The target was a DUF7667 family protein from Bacillales. Its site was largely helical, mixing aromatic and other nonpolar side chains with amides and charged groups.

Target sequence: MYVVHRVAELLVLSQHRPLTEHEQKEWRESEQFLINREWNLAKLKNFSEMAHMTDDTEWQHEICEKLERMEEAQ

Starting antibody Fv: VH: EVQLQQSGPELVKPGASVKISCKASGYNFTVNNINWVKQSHGKSLEWIGDIFPGEDVTSYNQKFKARATLTVDKSSSTAYMELRSLTSEDSAVYYCVKVEYYGLGPRITDVWGTGTTVTVSS VL: DIVMTQSPASLAVSLGQRATISCRASKSLDEEDVIFLHWYQQKPGQPPKLLIYLVSNLESGVPVRFSGSGSGTDFTLNIHPVEEEDVATYYCQHVSLYLVTFGSGTKLEIK

Predicted complex (target, then binder):
Amino acid sequence: MYVVHRVAELLVLSQHRPLTEHEQKEWRESEQFLINREWNLAKLKNFSEMAHMTDDTEWQHEICEKLERMEEAQ
Amino acid sequence: EVQLQQSGPELVKPGASVKISCKASGYNFTVNNINWVKQSHGKSLEWIGDIFPGEDVTSYNQKFKARATLTVDKSSSTAYMELRSLTSEDSAVYYCVKVEYYGLGPRITDVWGTGTTVTVSS
Amino acid sequence: DIVMTQSPASLAVSLGQRATISCRASKSLDEEDVIFLHWYQQKPGQPPKLLIYLVSNLESGVPVRFSGSGSGTDFTLNIHPVEEEDVATYYCQHVSLYLVTFGSGTKLEIK
Repeated sequence: MYVVHRVAELLVLSQHRPLTEHEQKEWRESEQFLINREWNLAKLKNFSEMAHMTDDTEWQHEICEKLERMEEAQ
Repeated sequence: EVQLQQSGPELVKPGASVKISCKASGYNFTVNNINWVKQSHGKSLEWIGDIFPGEDVTSYNQKFKARATLTVDKSSSTAYMELRSLTSEDSAVYYCVKVEYYGLGPRITDVWGTGTTVTVSS
Repeated sequence: DIVMTQSPASLAVSLGQRATISCRASKSLDEEDVIFLHWYQQKPGQPPKLLIYLVSNLESGVPVRFSGSGSGTDFTLNIHPVEEEDVATYYCQHVSLYLVTFGSGTKLEIK
């Protein structure tokens, strides 16, 4: 996942110098994307449990498709 | 400057549908969840659902799940909320909201859209 | 599902005094490592504006006379000293993986 690699690069740079304004914007955007992604992954996992408990096969397939899309975006 | 510009007022009949747009500017549209919130009569607030434009992931308040559909058009940085089978109880102001989560960097506050008034006349 | 109960529904406070607004969760939030409980201010004709996030953190640009606290089921927003510009309706919000819920609102007026 290139976003994770970019965050790692910015962390290393920040240990040696203050980040530029552009790098700070990159950091903020990358950080928000990762936080939102992890939050939405956790939501899908919880809804997967709910769909399984209610035997809602159509909902189960929708959730699986969304999870696969998120893994491919990595 | 982050802005969420919503479509104008809607006057609709019971049983019809409405589709509200929310055009985002000033930030990377794919990065943050967009939430939709209903405000009835200028008082109570209800969360309808959210969408993550980066990966097109939606979640809904079960109260609205059968009647609401959230979508995005990434090419125009626009989020949409469709609400079907309208009744007079759906008369409200509807907001889109860009939600910012706290991380290690400086927080940018949540940004609320301009609001869209929907009136369902019987 | 967690229900947020907000009280009082309305509150009249003299300038310079303390306003205390309560928000109660239907079950304890102590098991959450991060409690996504927020406070919003809404003035007439405007969308809500974030004041306090994660129980007690002041949003940028919000005066220090606003403060938030709480744990378990009980959360409060304090305004001290109350100023004329604080006339508004205040809402608490809880965010979970299943649902976003709002309190019913507290209308603050100056006496």

Numbering is sequential along each chain. Binder residues are marked heavy or light, and all others belong to the target. Every structure and outcome here was predicted by computer, not measured.

At the start, the heavy loops lay along the target from E29 to L44 and reached toward M70, while the light chain touched residues from W39 to M50.

## Step 1: heavy 33 and 52

The heavy chain took two swaps, N to D at position 33 and F to W at position 52, and the prediction barely moved. Heavy D33 kept the hydrogen bond to N40 but lost a backbone one to N36. The larger ring of heavy W52 covered the same F33, N36, R37 and N40. The starting Fv remained the working design.

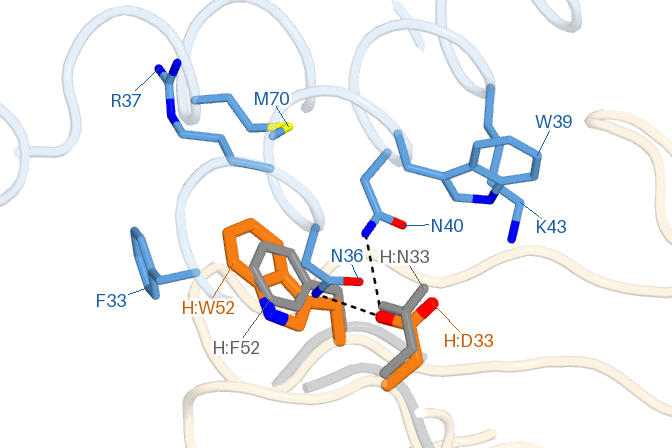
Heavy F to W at 52 and N to D at 33 near target F33, N36, R37 and N40, with old side chains gray, new ones orange and target residues blue. Dashes in these pictures mark polar contacts in a single prediction; a bond that most other predictions lack is treated as absent in the text.

## Step 2: heavy 52 and light 98

Pairing F to W at heavy position 52 with Y to I at light position 98 was computed to be favorable. Heavy W52 now lay against N40 and M70, and the smaller light I98 kept F47 while leaving N46 and M50. Heavy E55 moved its salt bridge from R37 to R69. Neither swap could be credited separately, and both entered the working design.

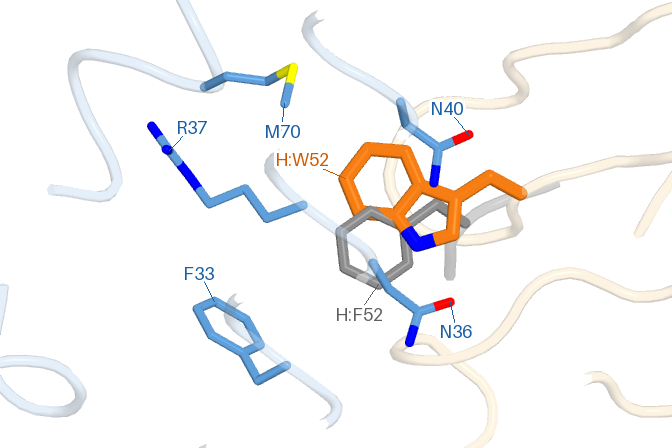
Heavy F to W at 52, with target F33, N36, R37, N40 and M70.

## Step 3: heavy 103 and light 97

With G to F at heavy position 103 and L to G at light position 97, the design came out far behind in the prediction. Heavy F103 gained packing on I35, but light G97 only grazed W39, where leucine had covered W39, A42 and K43. Losing that cover may have been costly, as may replacing a flexible loop glycine with a ring. Both swaps were dropped.

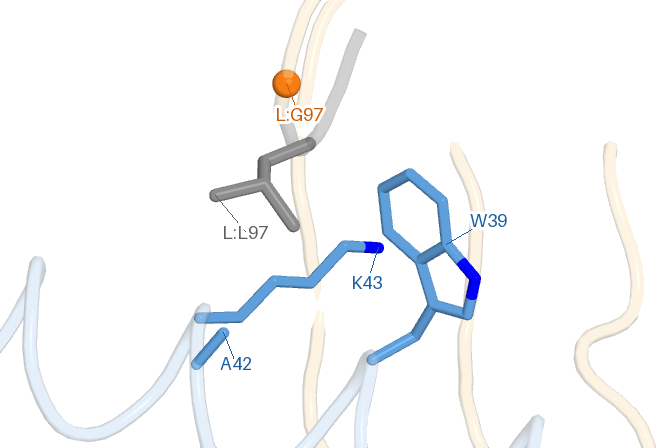
Light L to G at 97, with target W39, A42 and K43.

## Step 4: heavy 32 and 101

The predicted effect of N to S at heavy position 32 and Y to N at heavy position 101 was positive. Both positions gave up hydrogen bonds to Q32, and heavy N101 kept W39 but left I35 and N36. Elsewhere, heavy N28 gained a hydrogen bond to E29, heavy N33 gained one to N36, and heavy W52 shifted from M70 to F33. Smaller side chains may have let the loops settle differently. The pair was carried forward.

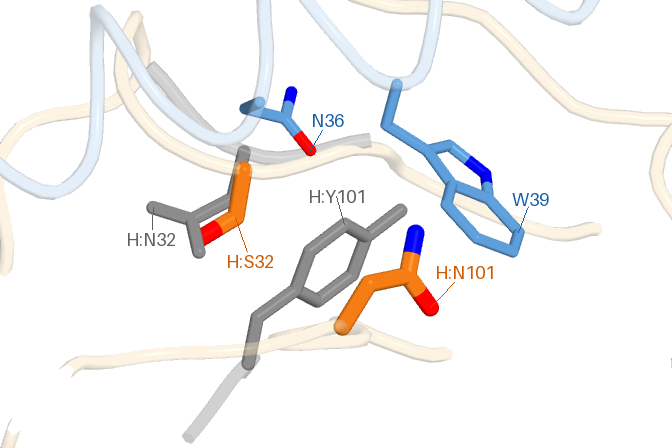
Heavy Y to N at 101 and N to S at 32 near target N36 and W39, with the old binder overlaid on the new pose.

## Step 5: heavy 52 and light 98

A variant with W to F at heavy position 52 and I to R at light position 98 was predicted to bind worse. Heavy F52 touched the same residues as tryptophan had, while light R98 added hydrogen bonds to N46 and reached M50. The extra contacts did not explain the decline, though placing a charge beside nonpolar F47 and M50 might have carried a cost. Neither swap was kept.

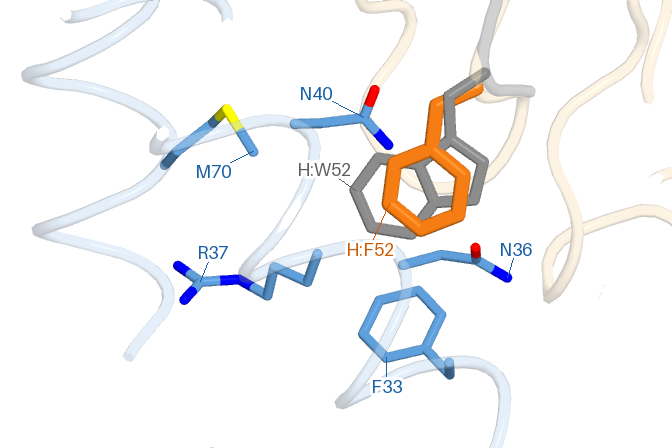
Heavy W to F at 52, with target F33, N36, R37, N40 and M70.

## Step 6: heavy 104

Swapping L to F at heavy position 104 left the prediction about level. Leucine had rested on target E31, whereas the ring found no lasting partner, suggesting that this contact mattered little. The working design kept leucine.

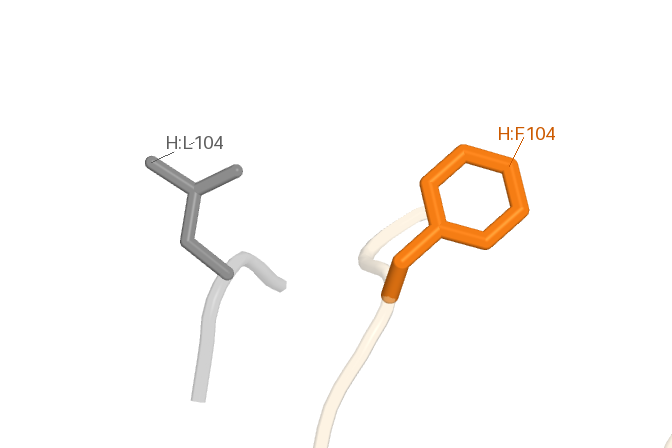
Heavy L to F at 104, with the old binder overlaid on the new pose and no target residue close enough to draw.

## Step 7: light 97

The swap of L to R at light position 97 came out ahead in the prediction. Both side chains lay against W39, A42, K43 and N46, so the contacts alone gave no explanation. Arginine's long stem might preserve leucine's packing while its polar tip suits the exposed surroundings. Light R97 joined the working design.

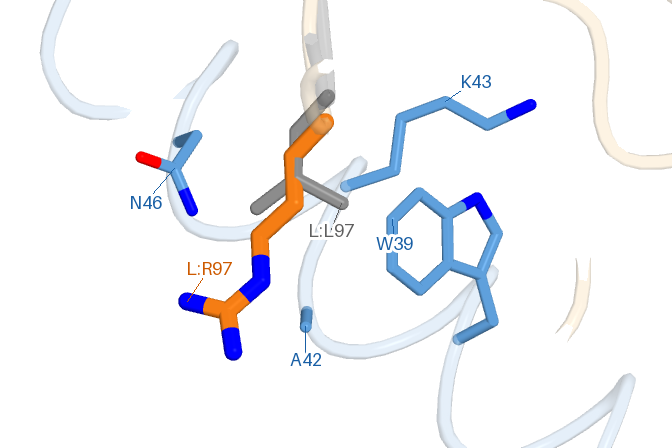
Light L to R at 97, with target W39, A42, K43 and N46.

## Step 8: heavy 28 and 55

Together, N to D at heavy position 28 and E to D at heavy position 55 were computed to be strongly unfavorable. Heavy D28 put a negative charge next to the like-charged E29. Heavy E55, which by now paired with R37 again, lost that salt bridge on shortening to aspartate. Either change could have hurt, and both were discarded.

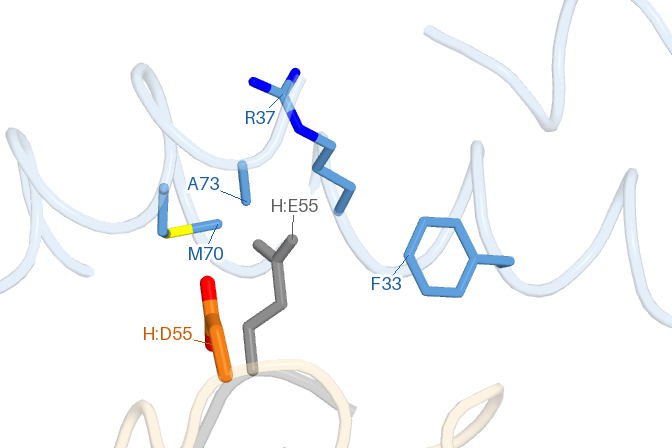
Heavy E to D at 55, with target F33, R37, M70 and A73.

## Step 9: heavy 33 and 105

Introducing N to D at heavy position 33 and G to E at heavy position 105 made little predicted difference. Heavy D33 kept hydrogen bonds to N36 and N40 and added a salt bridge to K43, while heavy 105 stayed clear of the target. K43 already paired with heavy D50, so another acid may have offered little. The working design stood.

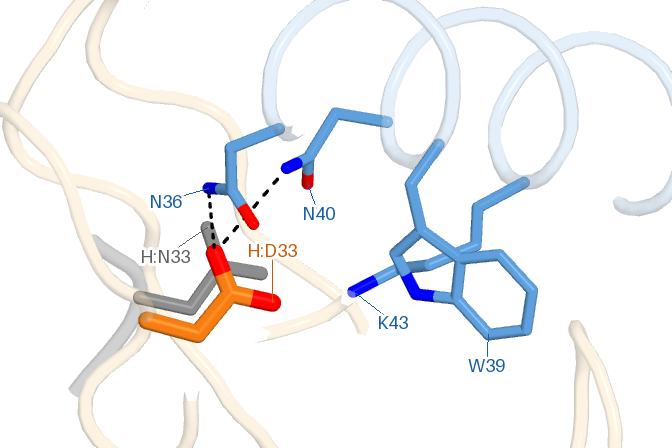
Heavy N to D at 33, with target N36, W39, N40 and K43.

## Step 10: heavy 107

The computed effect of R to L at heavy position 107 was neutral. Neither residue held a stable contact with the target, which probably explained why removing the charge mattered so little. Arginine stayed.

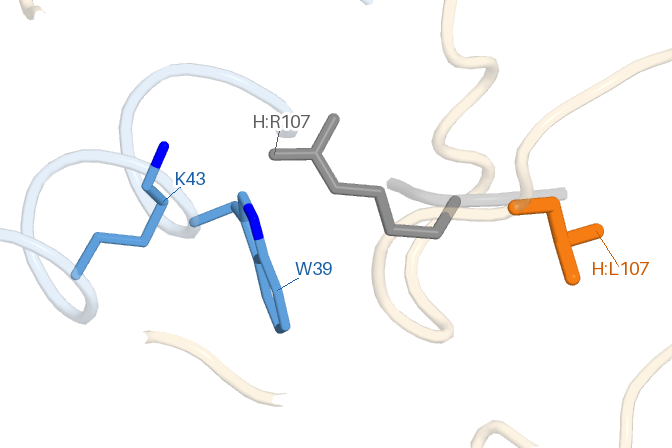
Heavy R to L at 107, with target W39 and K43.

## Step 11: heavy 106

After P to R at heavy position 106, predicted binding was about the same. Proline had leaned on W39, and arginine made no persistent contact. Light F36 and light R97 also covered W39, perhaps making proline's share dispensable. The swap was not adopted.

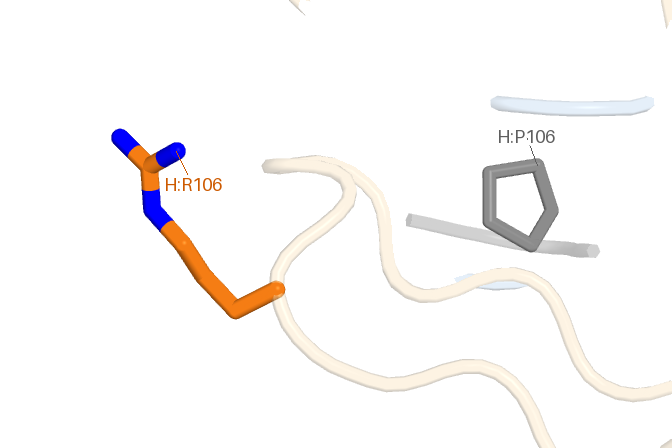
Heavy P to R at 106, with the old binder overlaid on the new pose and no target residue within drawing range.

## Step 12: heavy 55 and light 36

For E to Y at heavy position 55 with F to Y at light position 36, the predicted effect was negative. Heavy Y55 packed against F33 and A73 but had no charge to pair with R37. Light Y36 met W39 as phenylalanine had. The lost salt bridge was a plausible cause, though the swaps were not separated. Both were set aside.

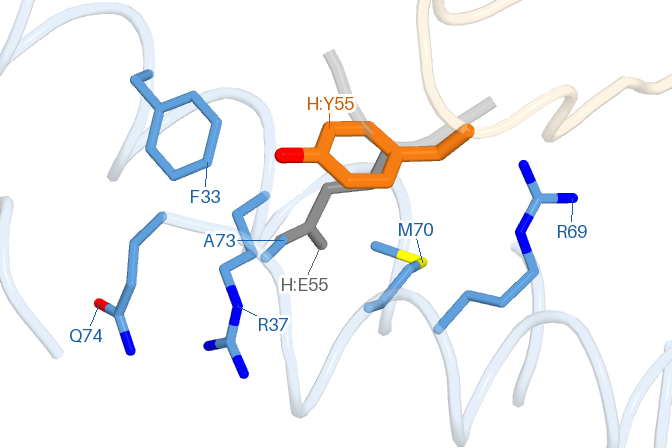
Heavy E to Y at 55, with target F33, R37, R69, M70, A73 and Q74.

## Step 13: heavy 105 and light 31

Combining G to E at heavy position 105 with E to D at light position 31 scarcely altered the prediction. Neither position engaged the target steadily, before or after, and the working design was unchanged.

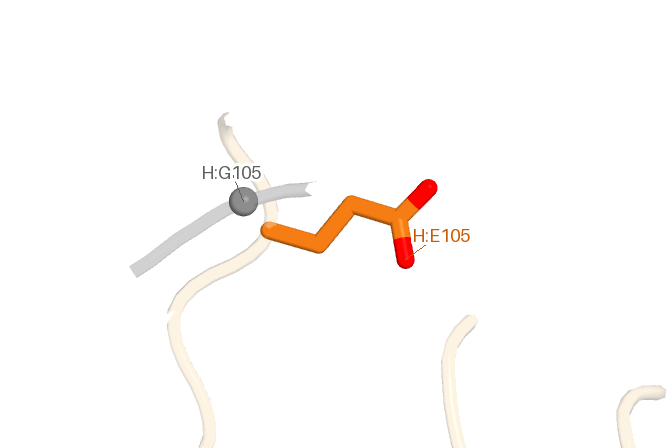
Heavy G to E at 105, with no target residue near enough to show.

## Step 14: heavy 55

Alone, E to D at heavy position 55 was predicted to bind far worse. Aspartate still touched M70 but lost the packing and salt bridge with R37 and a backbone hydrogen bond to K66. The charge was unchanged, so the missing methylene pointed to reach as the problem. This swap could by itself account for step 8. Glutamate was retained.

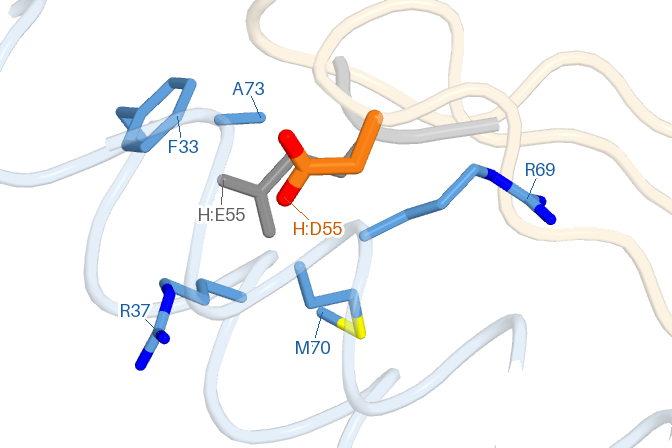
Heavy E to D at 55, with target F33, R37, R69, M70 and A73.

## Step 15: heavy 28

Changing N to H at heavy position 28 was computed to be unfavorable. Asparagine had packed against E29 and hydrogen-bonded to it, while histidine only brushed it. The small amide probably fitted this acid better than the rigid ring, and it stayed.

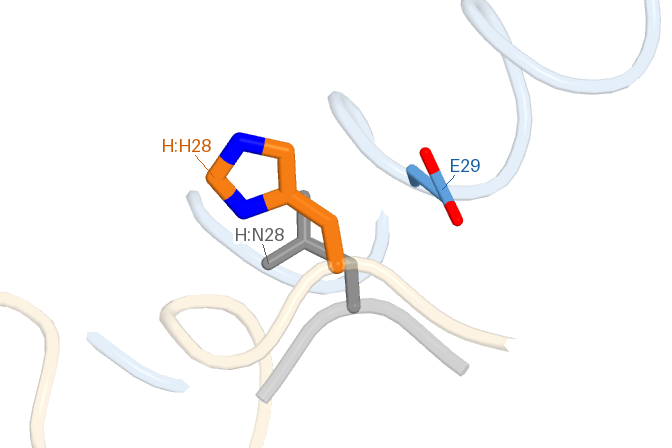
Heavy N to H at 28, with target E29.

## Step 16: heavy 32 and 52

Restoring two starting residues, through S to N at heavy position 32 and W to F at heavy position 52, put the design far behind in the prediction. Heavy N32 regained its hydrogen bond to Q32, but heavy N33 lost its bond to N36, reversing a trade from step 4. Heavy F52 kept tryptophan's partners. Blame could not be divided, and neither swap was kept.

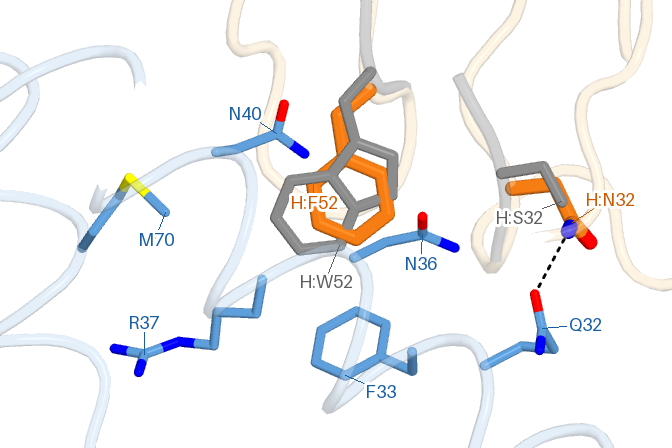
Heavy W to F at 52 and S to N at 32, with target Q32, F33, N36, R37, N40 and M70.

## The resulting design

The best design was the one from step 7, carrying heavy S32, W52 and N101 and light R97 and I98. It was predicted to bind far better than the start, with moderate confidence in its modelled interface.

Final sequence: VH: EVQLQQSGPELVKPGASVKISCKASGYNFTVSNINWVKQSHGKSLEWIGDIWPGEDVTSYNQKFKARATLTVDKSSSTAYMELRSLTSEDSAVYYCVKVENYGLGPRITDVWGTGTTVTVSS VL: DIVMTQSPASLAVSLGQRATISCRASKSLDEEDVIFLHWYQQKPGQPPKLLIYLVSNLESGVPVRFSGSGSGTDFTLNIHPVEEEDVATYYCQHVSRILVTFGSGTKLEIK

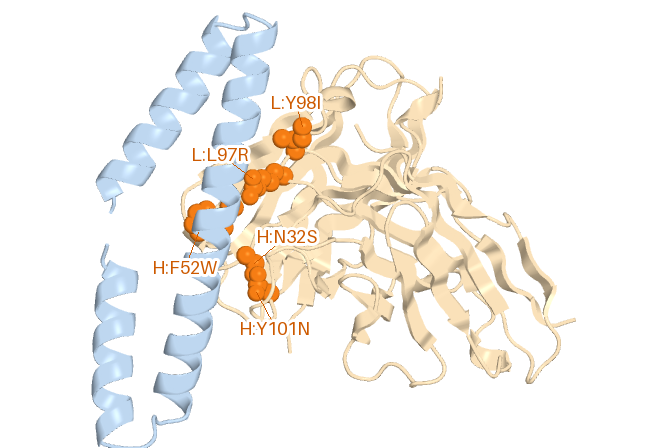
The whole final complex, with the target pale blue, the binder pale orange and side chains that differ from the start as orange spheres.

## What the target wanted

The predictions favored glutamate at heavy 55, long enough to reach R37, asparagine at heavy 28 against E29, and arginine at light 97 across W39, A42, K43 and N46. Single swaps supported each of these.

Paired swaps favored tryptophan at heavy 52 over F33, N36, R37 and N40, nonpolar isoleucine at light 98 beside F47, and small polar residues at heavy 32 and 101. Heavy 33 accepted an amide or an acid for bonding to N40. Heavy D50 on K43 and heavy V57 on L44 and M70 also supported the modelled interface but were never varied.

The predictions argued against shortening heavy 55 or placing histidine at heavy 28 and, less directly, against tyrosine at heavy 55, glycine at light 97 and a return to phenylalanine at heavy 52. Swaps at heavy 104 to 107 made little computed difference, and an added hydrogen bond or salt bridge did not reliably improve predicted binding.